User: The target is the transcription elongation factor GreA/GreB C-terminal domain-containing protein from Candidatus Yanofskybacteria: MDKQKIIDLLLTKLREVRTATIKSYEGYKKASAEAPGAMQSHSDTSKFQIGILADSAMQRVQNIDQLIAVLRQIKTSQNSENKSIQVGTLVQTEENGKMIYFFITPEGAGGQKFESDDIRIQTISINSLMGKAMFSKKAGQEVEIQVPAGIKRFKILSIQ

The starting minibinder, 70 residues long, is: MSLKETMINDLKIHAPDMSPEEIEKLAKLMISVLKKTGISTDKFIKEAEKKLPDKDYALPIENLKKFAKQ

Where do they meet?

Model: The site spans target helices bearing Tyr28, Gln49 and Arg60, and strands bearing Lys113 and Ser125. The binder's helix 1 lies along target Ala20 to Ala31, helix 2 reaches Gln49, and helix 4 faces Ile52 to Arg60. All structures and binding outcomes here are predictions, with no affinity measurements behind them.

User: Can p.Lys51Ile, p.Ala58Glu and p.Asn63Asp together be regarded as beneficial?

Model: Yes, they are predicted to be, and this becomes the working design. The pose shifts. Unlike alanine, Glu58 reaches target Gly108 and Gly110 and hydrogen-bonds to Ser125. Asp63 keeps the bond to target Ser56, while position 51 stays off the interface. The new polar contact may help, but no mutation is tested alone.

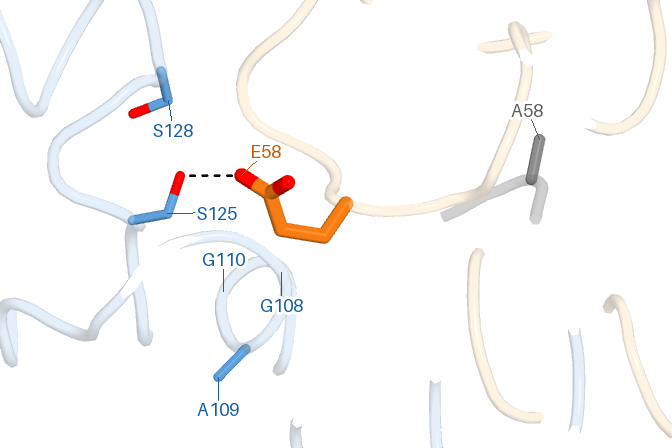
p.Ala58Glu near target Gly108, Gly110 and Ser125, with the old side chain gray, the new one orange and target residues blue. The close-ups each come from a single predicted structure, whose polar contacts are dashed; the text counts only contacts that most of the models share.

User: Do p.Val33Thr, p.Asp56Thr and p.Lys66Leu bring about stronger binding than the working design's?

Model: No, predicted binding weakens. Leu66 settles against target Ile52, and position 33 still grazes Gln49. However, Thr56 loses aspartate's light touch on target Gly111 and Ser128, and binder Lys36 loses its hydrogen bond to target Gln49.

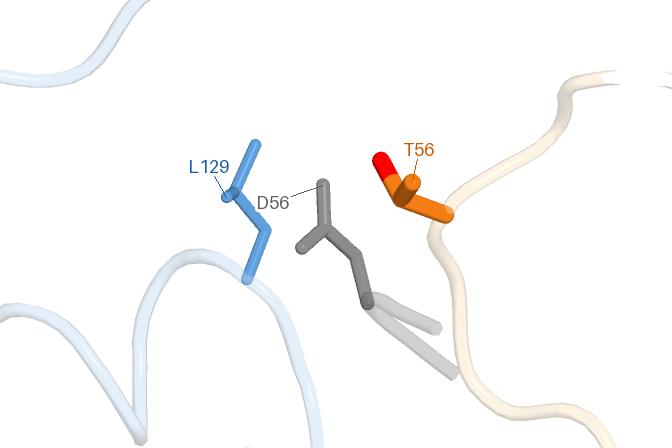
p.Asp56Thr near target Leu129.

User: What are p.Asp17Leu, p.Leu34Arg and p.Leu64Glu likely to do to binding?

Model: Likely diminish it greatly; no reliable complex is predicted. Leucine cannot replace Asp17's salt bridge to target Lys113. Charges also arrive where Leu34 nestles against target Ser46, Gln49 and Ile50, and where Leu64 brushes Leu53, probably a poor exchange.

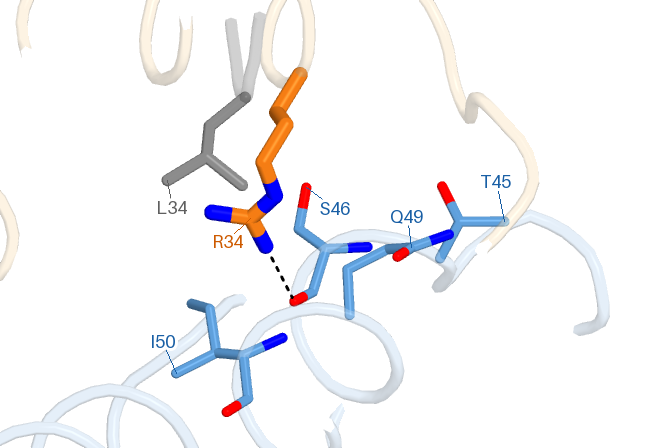
p.Leu34Arg beside target Ser46, Gln49 and Ile50.

User: Are p.Asp17Ala, p.Asp56Leu and p.Lys66Ile deleterious?

Model: Yes, severely so in the prediction. The pose shifts, Ala17 gives up the salt bridge to target Lys113, and Leu56 finds no lasting partner. Ile66 gains nonpolar contact with target Ile52 and Leu53, apparently too little to compensate.

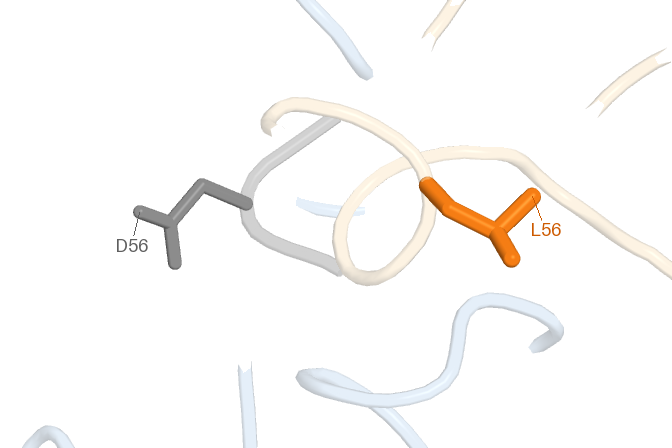
p.Asp56Leu, with no target residue close enough to draw.

User: Can p.Thr37Asn, p.Lys55Leu and p.Leu59Asp be considered beneficial?

Model: No, they are predicted to be inconsequential, so the working design stands. None of these positions holds the target steadily, before or after. Binder Tyr57 trades target Gly111 for Ile124 and Met130, perhaps offsetting contacts lost elsewhere.

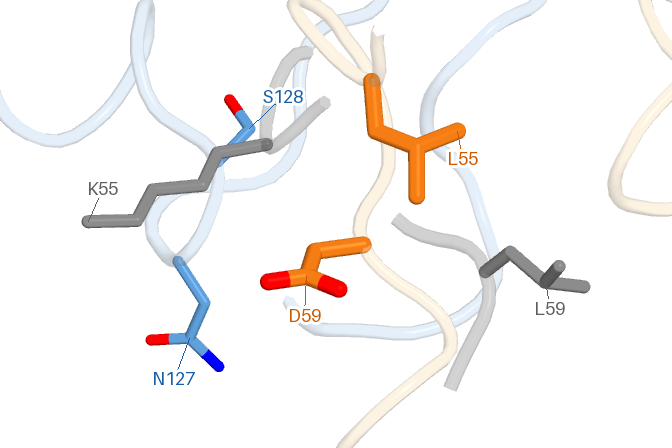
p.Lys55Leu and p.Leu59Asp near target Asn127 and Ser128.

User: Do p.Leu26Phe, p.Met30Arg and p.Lys66Glu strengthen binding?

Model: No, computed binding weakens sharply. Met30 rests against target Leu53, a nonpolar pairing, whereas charged Arg30 only skims it. Glu66 loses a faint contact with target Ile52, and position 26 stays clear. Binder Leu34 also parts from target Ile50, suggesting that helix 2 sits less well.

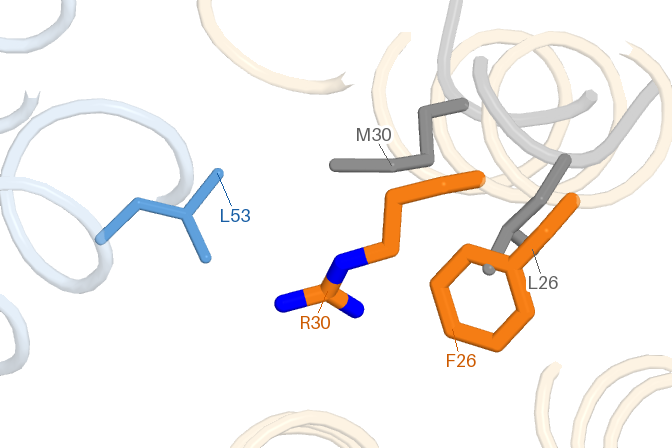
p.Met30Arg and p.Leu26Phe with target Leu53.

User: What should p.Met7Arg, p.Ile13Trp and p.Glu58Ile do to binding?

Model: Likely reduce it a great deal, with no trustworthy placement predicted. Tryptophan may be too bulky for Ile13's spot against target Val17 and Ala20. Ile58 lacks glutamate's means of bonding to target Ser125, and Arg7 brings charge where methionine brushes target Tyr28 and Leu53.

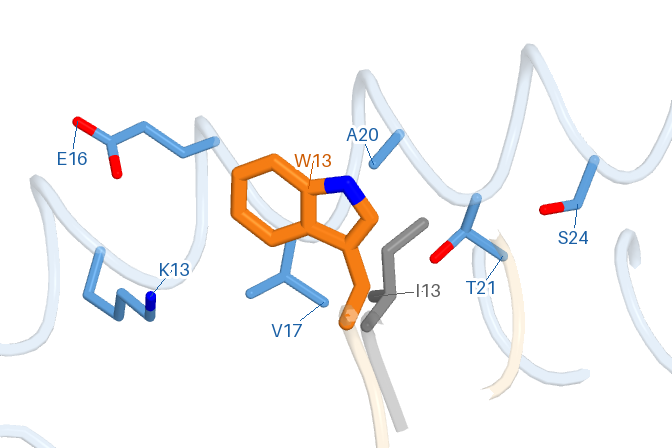
p.Ile13Trp beside target Val17 and Ala20.

User: Are p.Leu3Arg, p.Leu34Ile and p.Tyr57Asp harmful to binding?

Model: Yes, they are predicted to be very harmful, leaving the pose uncertain. Leu3 fills a hydrophobic patch of target Tyr28, Ala31 and Ile50, which should suit arginine poorly. Ile34 changes the branching next to target Ile50, and Asp57 removes the ring lying on Gly111.

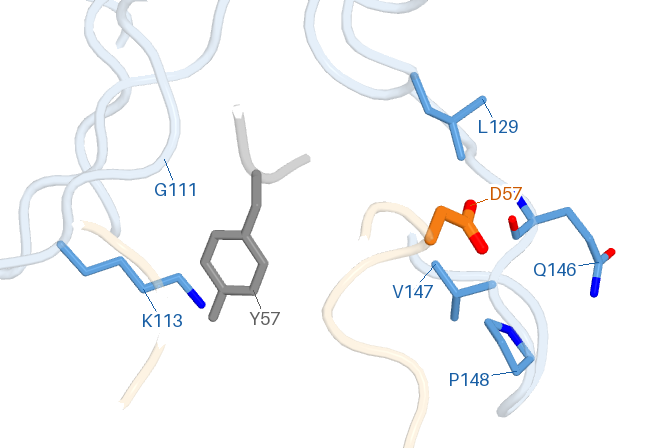
p.Tyr57Asp overlaid on the working pose, near target Gly111 and Pro148.

User: Can p.Leu3Phe, p.Tyr57Lys and p.Ala68Glu be regarded as helpful?

Model: No, they are predicted to be highly detrimental, with no dependable docking. Phe3 stays hydrophobic but may not fit leucine's place among target Tyr28, Ala31 and Ile50. Lys57 also removes the ring from target Gly111, and Glu68 adds charge near Gln49, so the cause is unresolved.

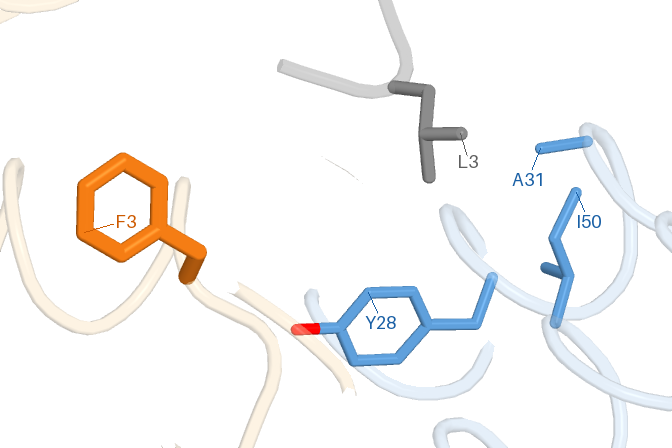
p.Leu3Phe overlaid on the working pose, by target Tyr28, Ala31 and Ile50.

User: Do p.Asp56Val, p.Glu58Ser and p.Phe67His bring about tighter binding?

Model: No, modelled binding is far weaker. Shorter Ser58 loses the bond to target Ser125, and Val56 makes no stable contact. His67 keeps target Leu53 and gains Ile52, but loses both the packing and the backbone hydrogen bond that Phe67 has with Gln49.

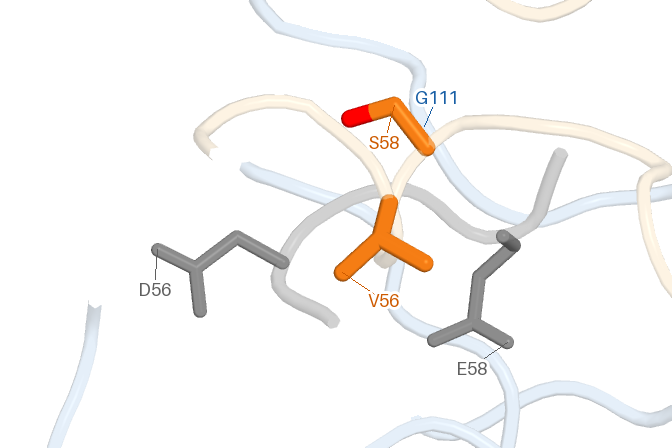
p.Glu58Ser and p.Asp56Val near target Gly111.

User: What are p.Asp10Thr, p.Ile13Leu and p.Leu34Ala likely to do?

Model: Likely diminish binding drastically; the predicted arrangement is unreliable. Asp10 hydrogen-bonds to target Ser24 and Tyr28 and pairs with Arg60, a network that neutral threonine is unlikely to reproduce. Ala34 offers less surface to target Ile50, and Leu13 reshapes the side chain facing Val17 and Ala20.

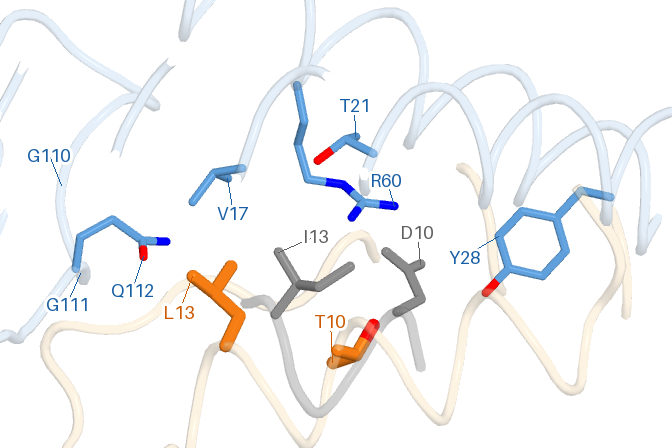
p.Ile13Leu and p.Asp10Thr overlaid on the working pose, near target Val17, Tyr28 and Arg60.

User: Are p.Asp10Asn, p.Asp56Ala and p.Glu58Tyr deleterious?

Model: Yes, markedly so by prediction, and no convincing complex emerges. Asn10 keeps aspartate's shape but lacks the charge for target Arg60. That may matter, though the design also removes the carboxylates near target Gly111 and Ser125.

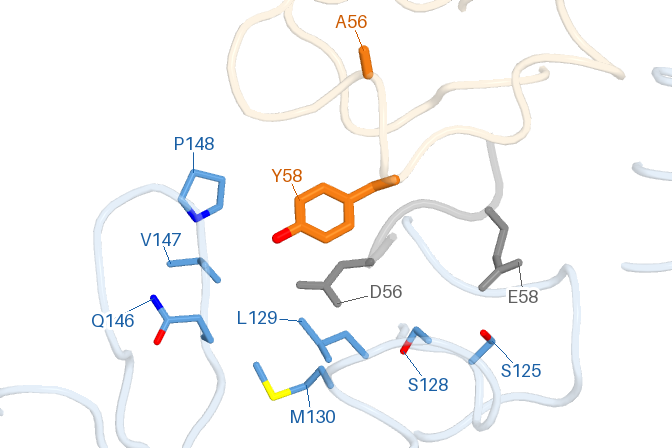
p.Glu58Tyr and p.Asp56Ala overlaid on the working pose, near target Ser125, Ser128 and Met130.

User: Can p.Lys36Arg, p.Asp63Thr and p.Ala68Ser be counted as beneficial?

Model: No, the expected effect is negligible, and they are not kept. Arg36 still hydrogen-bonds to target Thr45, exchanging Gln49 for Ser43. Thr63 touches target Ser56 without aspartate's hydrogen bond, and position 68 still grazes Gln49. These positions seem to tolerate modest polar swaps.

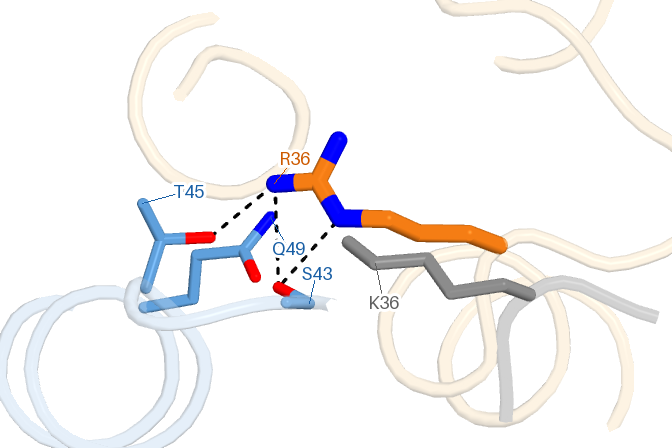
p.Lys36Arg with target Ser43, Thr45 and Gln49.

User: Do p.Asp10Tyr, p.Leu64Val and p.Gln70Tyr give stronger binding?

Model: No, predicted binding falls steeply, and the binder docks differently. Bulky, neutral Tyr10 meets target Ser56 instead of Ser24, Tyr28 and Arg60. Val64 loses a slight contact with target Leu53, while Tyr70 keeps Phe48 but exchanges Gln49 and Ile52 for Thr45.

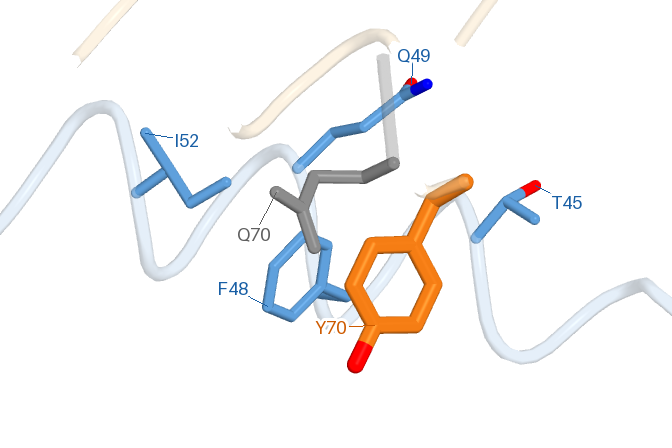
p.Gln70Tyr among target Thr45, Phe48, Gln49 and Ile52.

User: What are p.Lys55Leu, p.Leu59Asp and p.Pro60Ile likely to do to binding?

Model: Likely enhance it, making this the new working design. Position 55, previously unengaged, now sets leucine against target Met130, a good nonpolar match. Asp59 skims target Ser125 and Asn127, and Ile60 loses proline's faint contacts. Nearby, binder Asp54 meets target Val147, Asp56 bonds to target Gly111 and Ser125, and Glu58 now bonds to the backbone of target Leu129.

The first two mutations give no predicted gain alongside p.Thr37Asn, so replacing rigid proline may let this loop settle. That remains an inference, since the designs also differ at position 37.

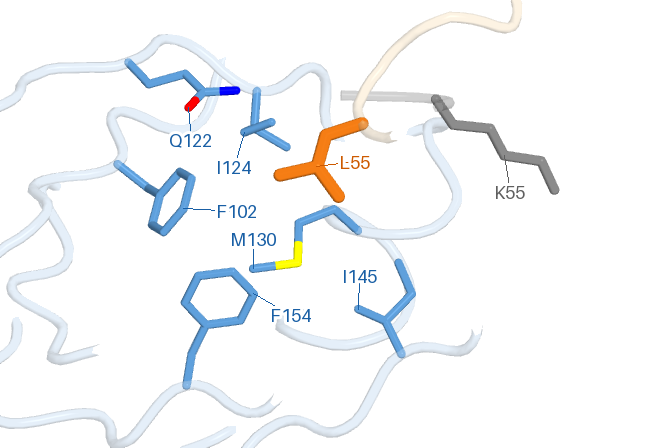
p.Lys55Leu near target Phe102, Ile124 and Met130.

User: Are p.Asp10Ser, p.Leu34Thr and p.Leu55Val deleterious?

Model: Yes, heavily so in the model, which adopts another pose. Ser10 loses aspartate's polar network and only brushes target Leu53. Thr34 lets go of target Ser46, Gln49 and Ile50, and Val55 leaves Met130. The shorter side chains may simply fail to reach.

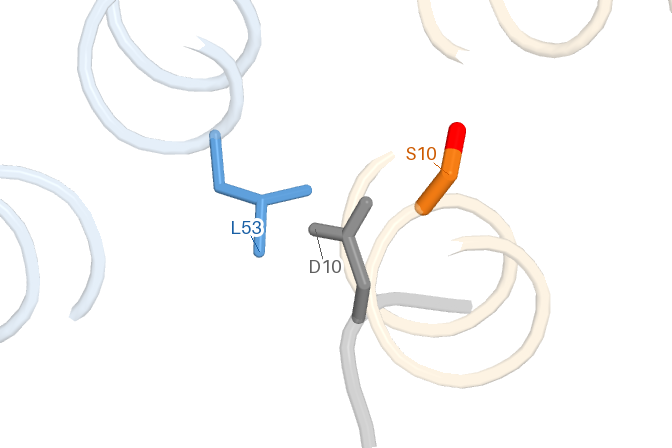
p.Asp10Ser near target Leu53.

User: Can p.His14Arg, p.Glu58Gln and p.Lys66Arg be regarded as an advantage?

Model: No, predicted binding is about the same, so the working design stays. Arg14 replaces a hydrogen bond to target Arg60 with a close like charge, and Arg66 remains peripheral. Gln58 loses the bond to target Leu129, but binder Leu55 gains a backbone bond there, possibly compensating.

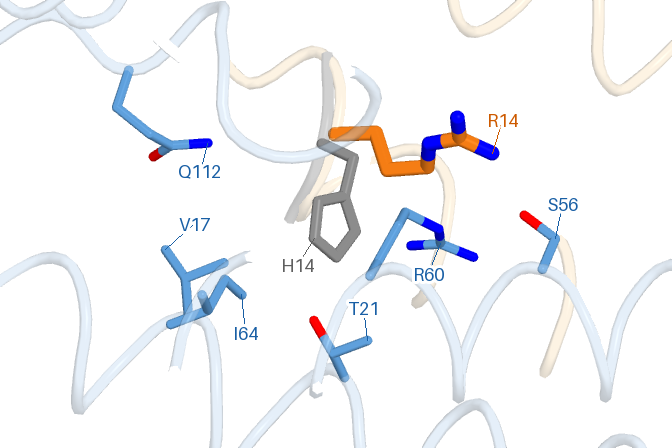
p.His14Arg near target Thr21 and Arg60.

User: Do p.Leu3Ser, p.Glu58Tyr and p.Phe67Ala produce stronger binding?

Model: No, expected binding is much weaker, with no credible pose. Ser3 and Ala67 strip hydrophobic bulk from beside target Tyr28 and Ile50, and Gln49 and Leu53, respectively. Tyr58 also replaces the glutamate bonded to target Leu129.

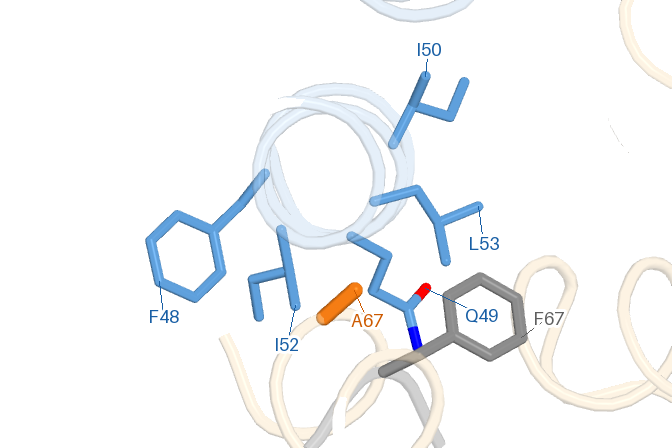
p.Phe67Ala overlaid on the working pose, near target Gln49 and Leu53.

User: What will p.Asp17Leu, p.Asp59Ser and p.Lys66Met probably do?

Model: Likely diminish binding substantially. Leu17 still touches target Lys113 but cannot form the salt bridge. Ser59 and Met66 lose light contacts, and binder Asp56 loses its bonds to target Gly111 and Ser125, so the damage may have several sources.

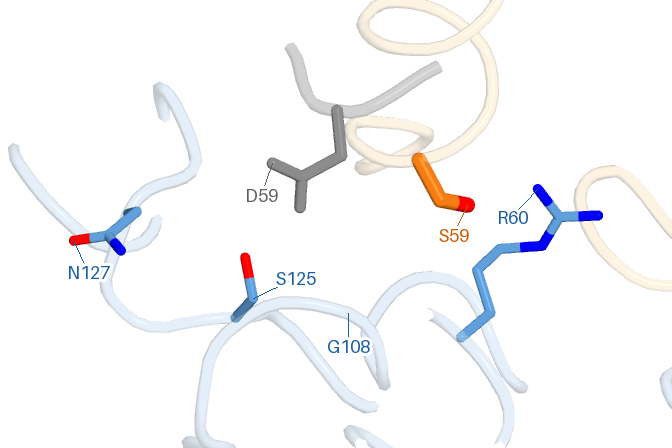
p.Asp59Ser near target Arg60, Ser125 and Asn127.

User: Which design is best overall?

Model: The one carrying p.Lys51Ile, p.Lys55Leu, p.Ala58Glu, p.Leu59Asp, p.Pro60Ile and p.Asn63Asp. It has a confidently modelled interface and is predicted to bind far better than the start.

Its sequence is: MSLKETMINDLKIHAPDMSPEEIEKLAKLMISVLKKTGISTDKFIKEAEKILPDLDYEDIIEDLKKFAKQ

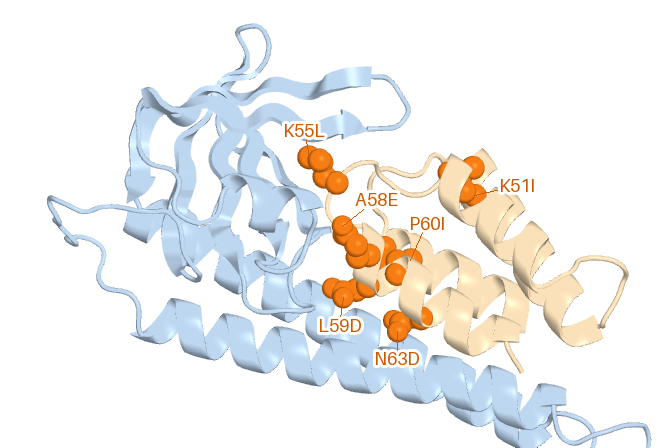
The final complex, target pale blue and binder pale orange, with side chains that differ from the start as orange spheres.

User: What does this target want from a binder?

Model: The predictions favor carboxylates at binder Asp10, for target Ser24, Tyr28 and Arg60, and at Asp17, for target Lys113. They favor well-fitting hydrophobic side chains: Leu3 and Leu34 around target Ile50, Ile13 on Ala20, Met30 and Phe67 on Leu53, and Leu55 on Met130. Binder Asp56 supplies hydrogen bonds to target Gly111 and Ser125, while position 58 seems to suit a long polar residue, glutamate or glutamine. Modest polar swaps at binder positions 36 and 63 appear tolerated.

Because mutations come in groups, individual roles are inferred. Still, the predictions argue against neutralizing Asp10, Asp17 or Asp56, and against charging, shrinking or enlarging the hydrophobic anchors.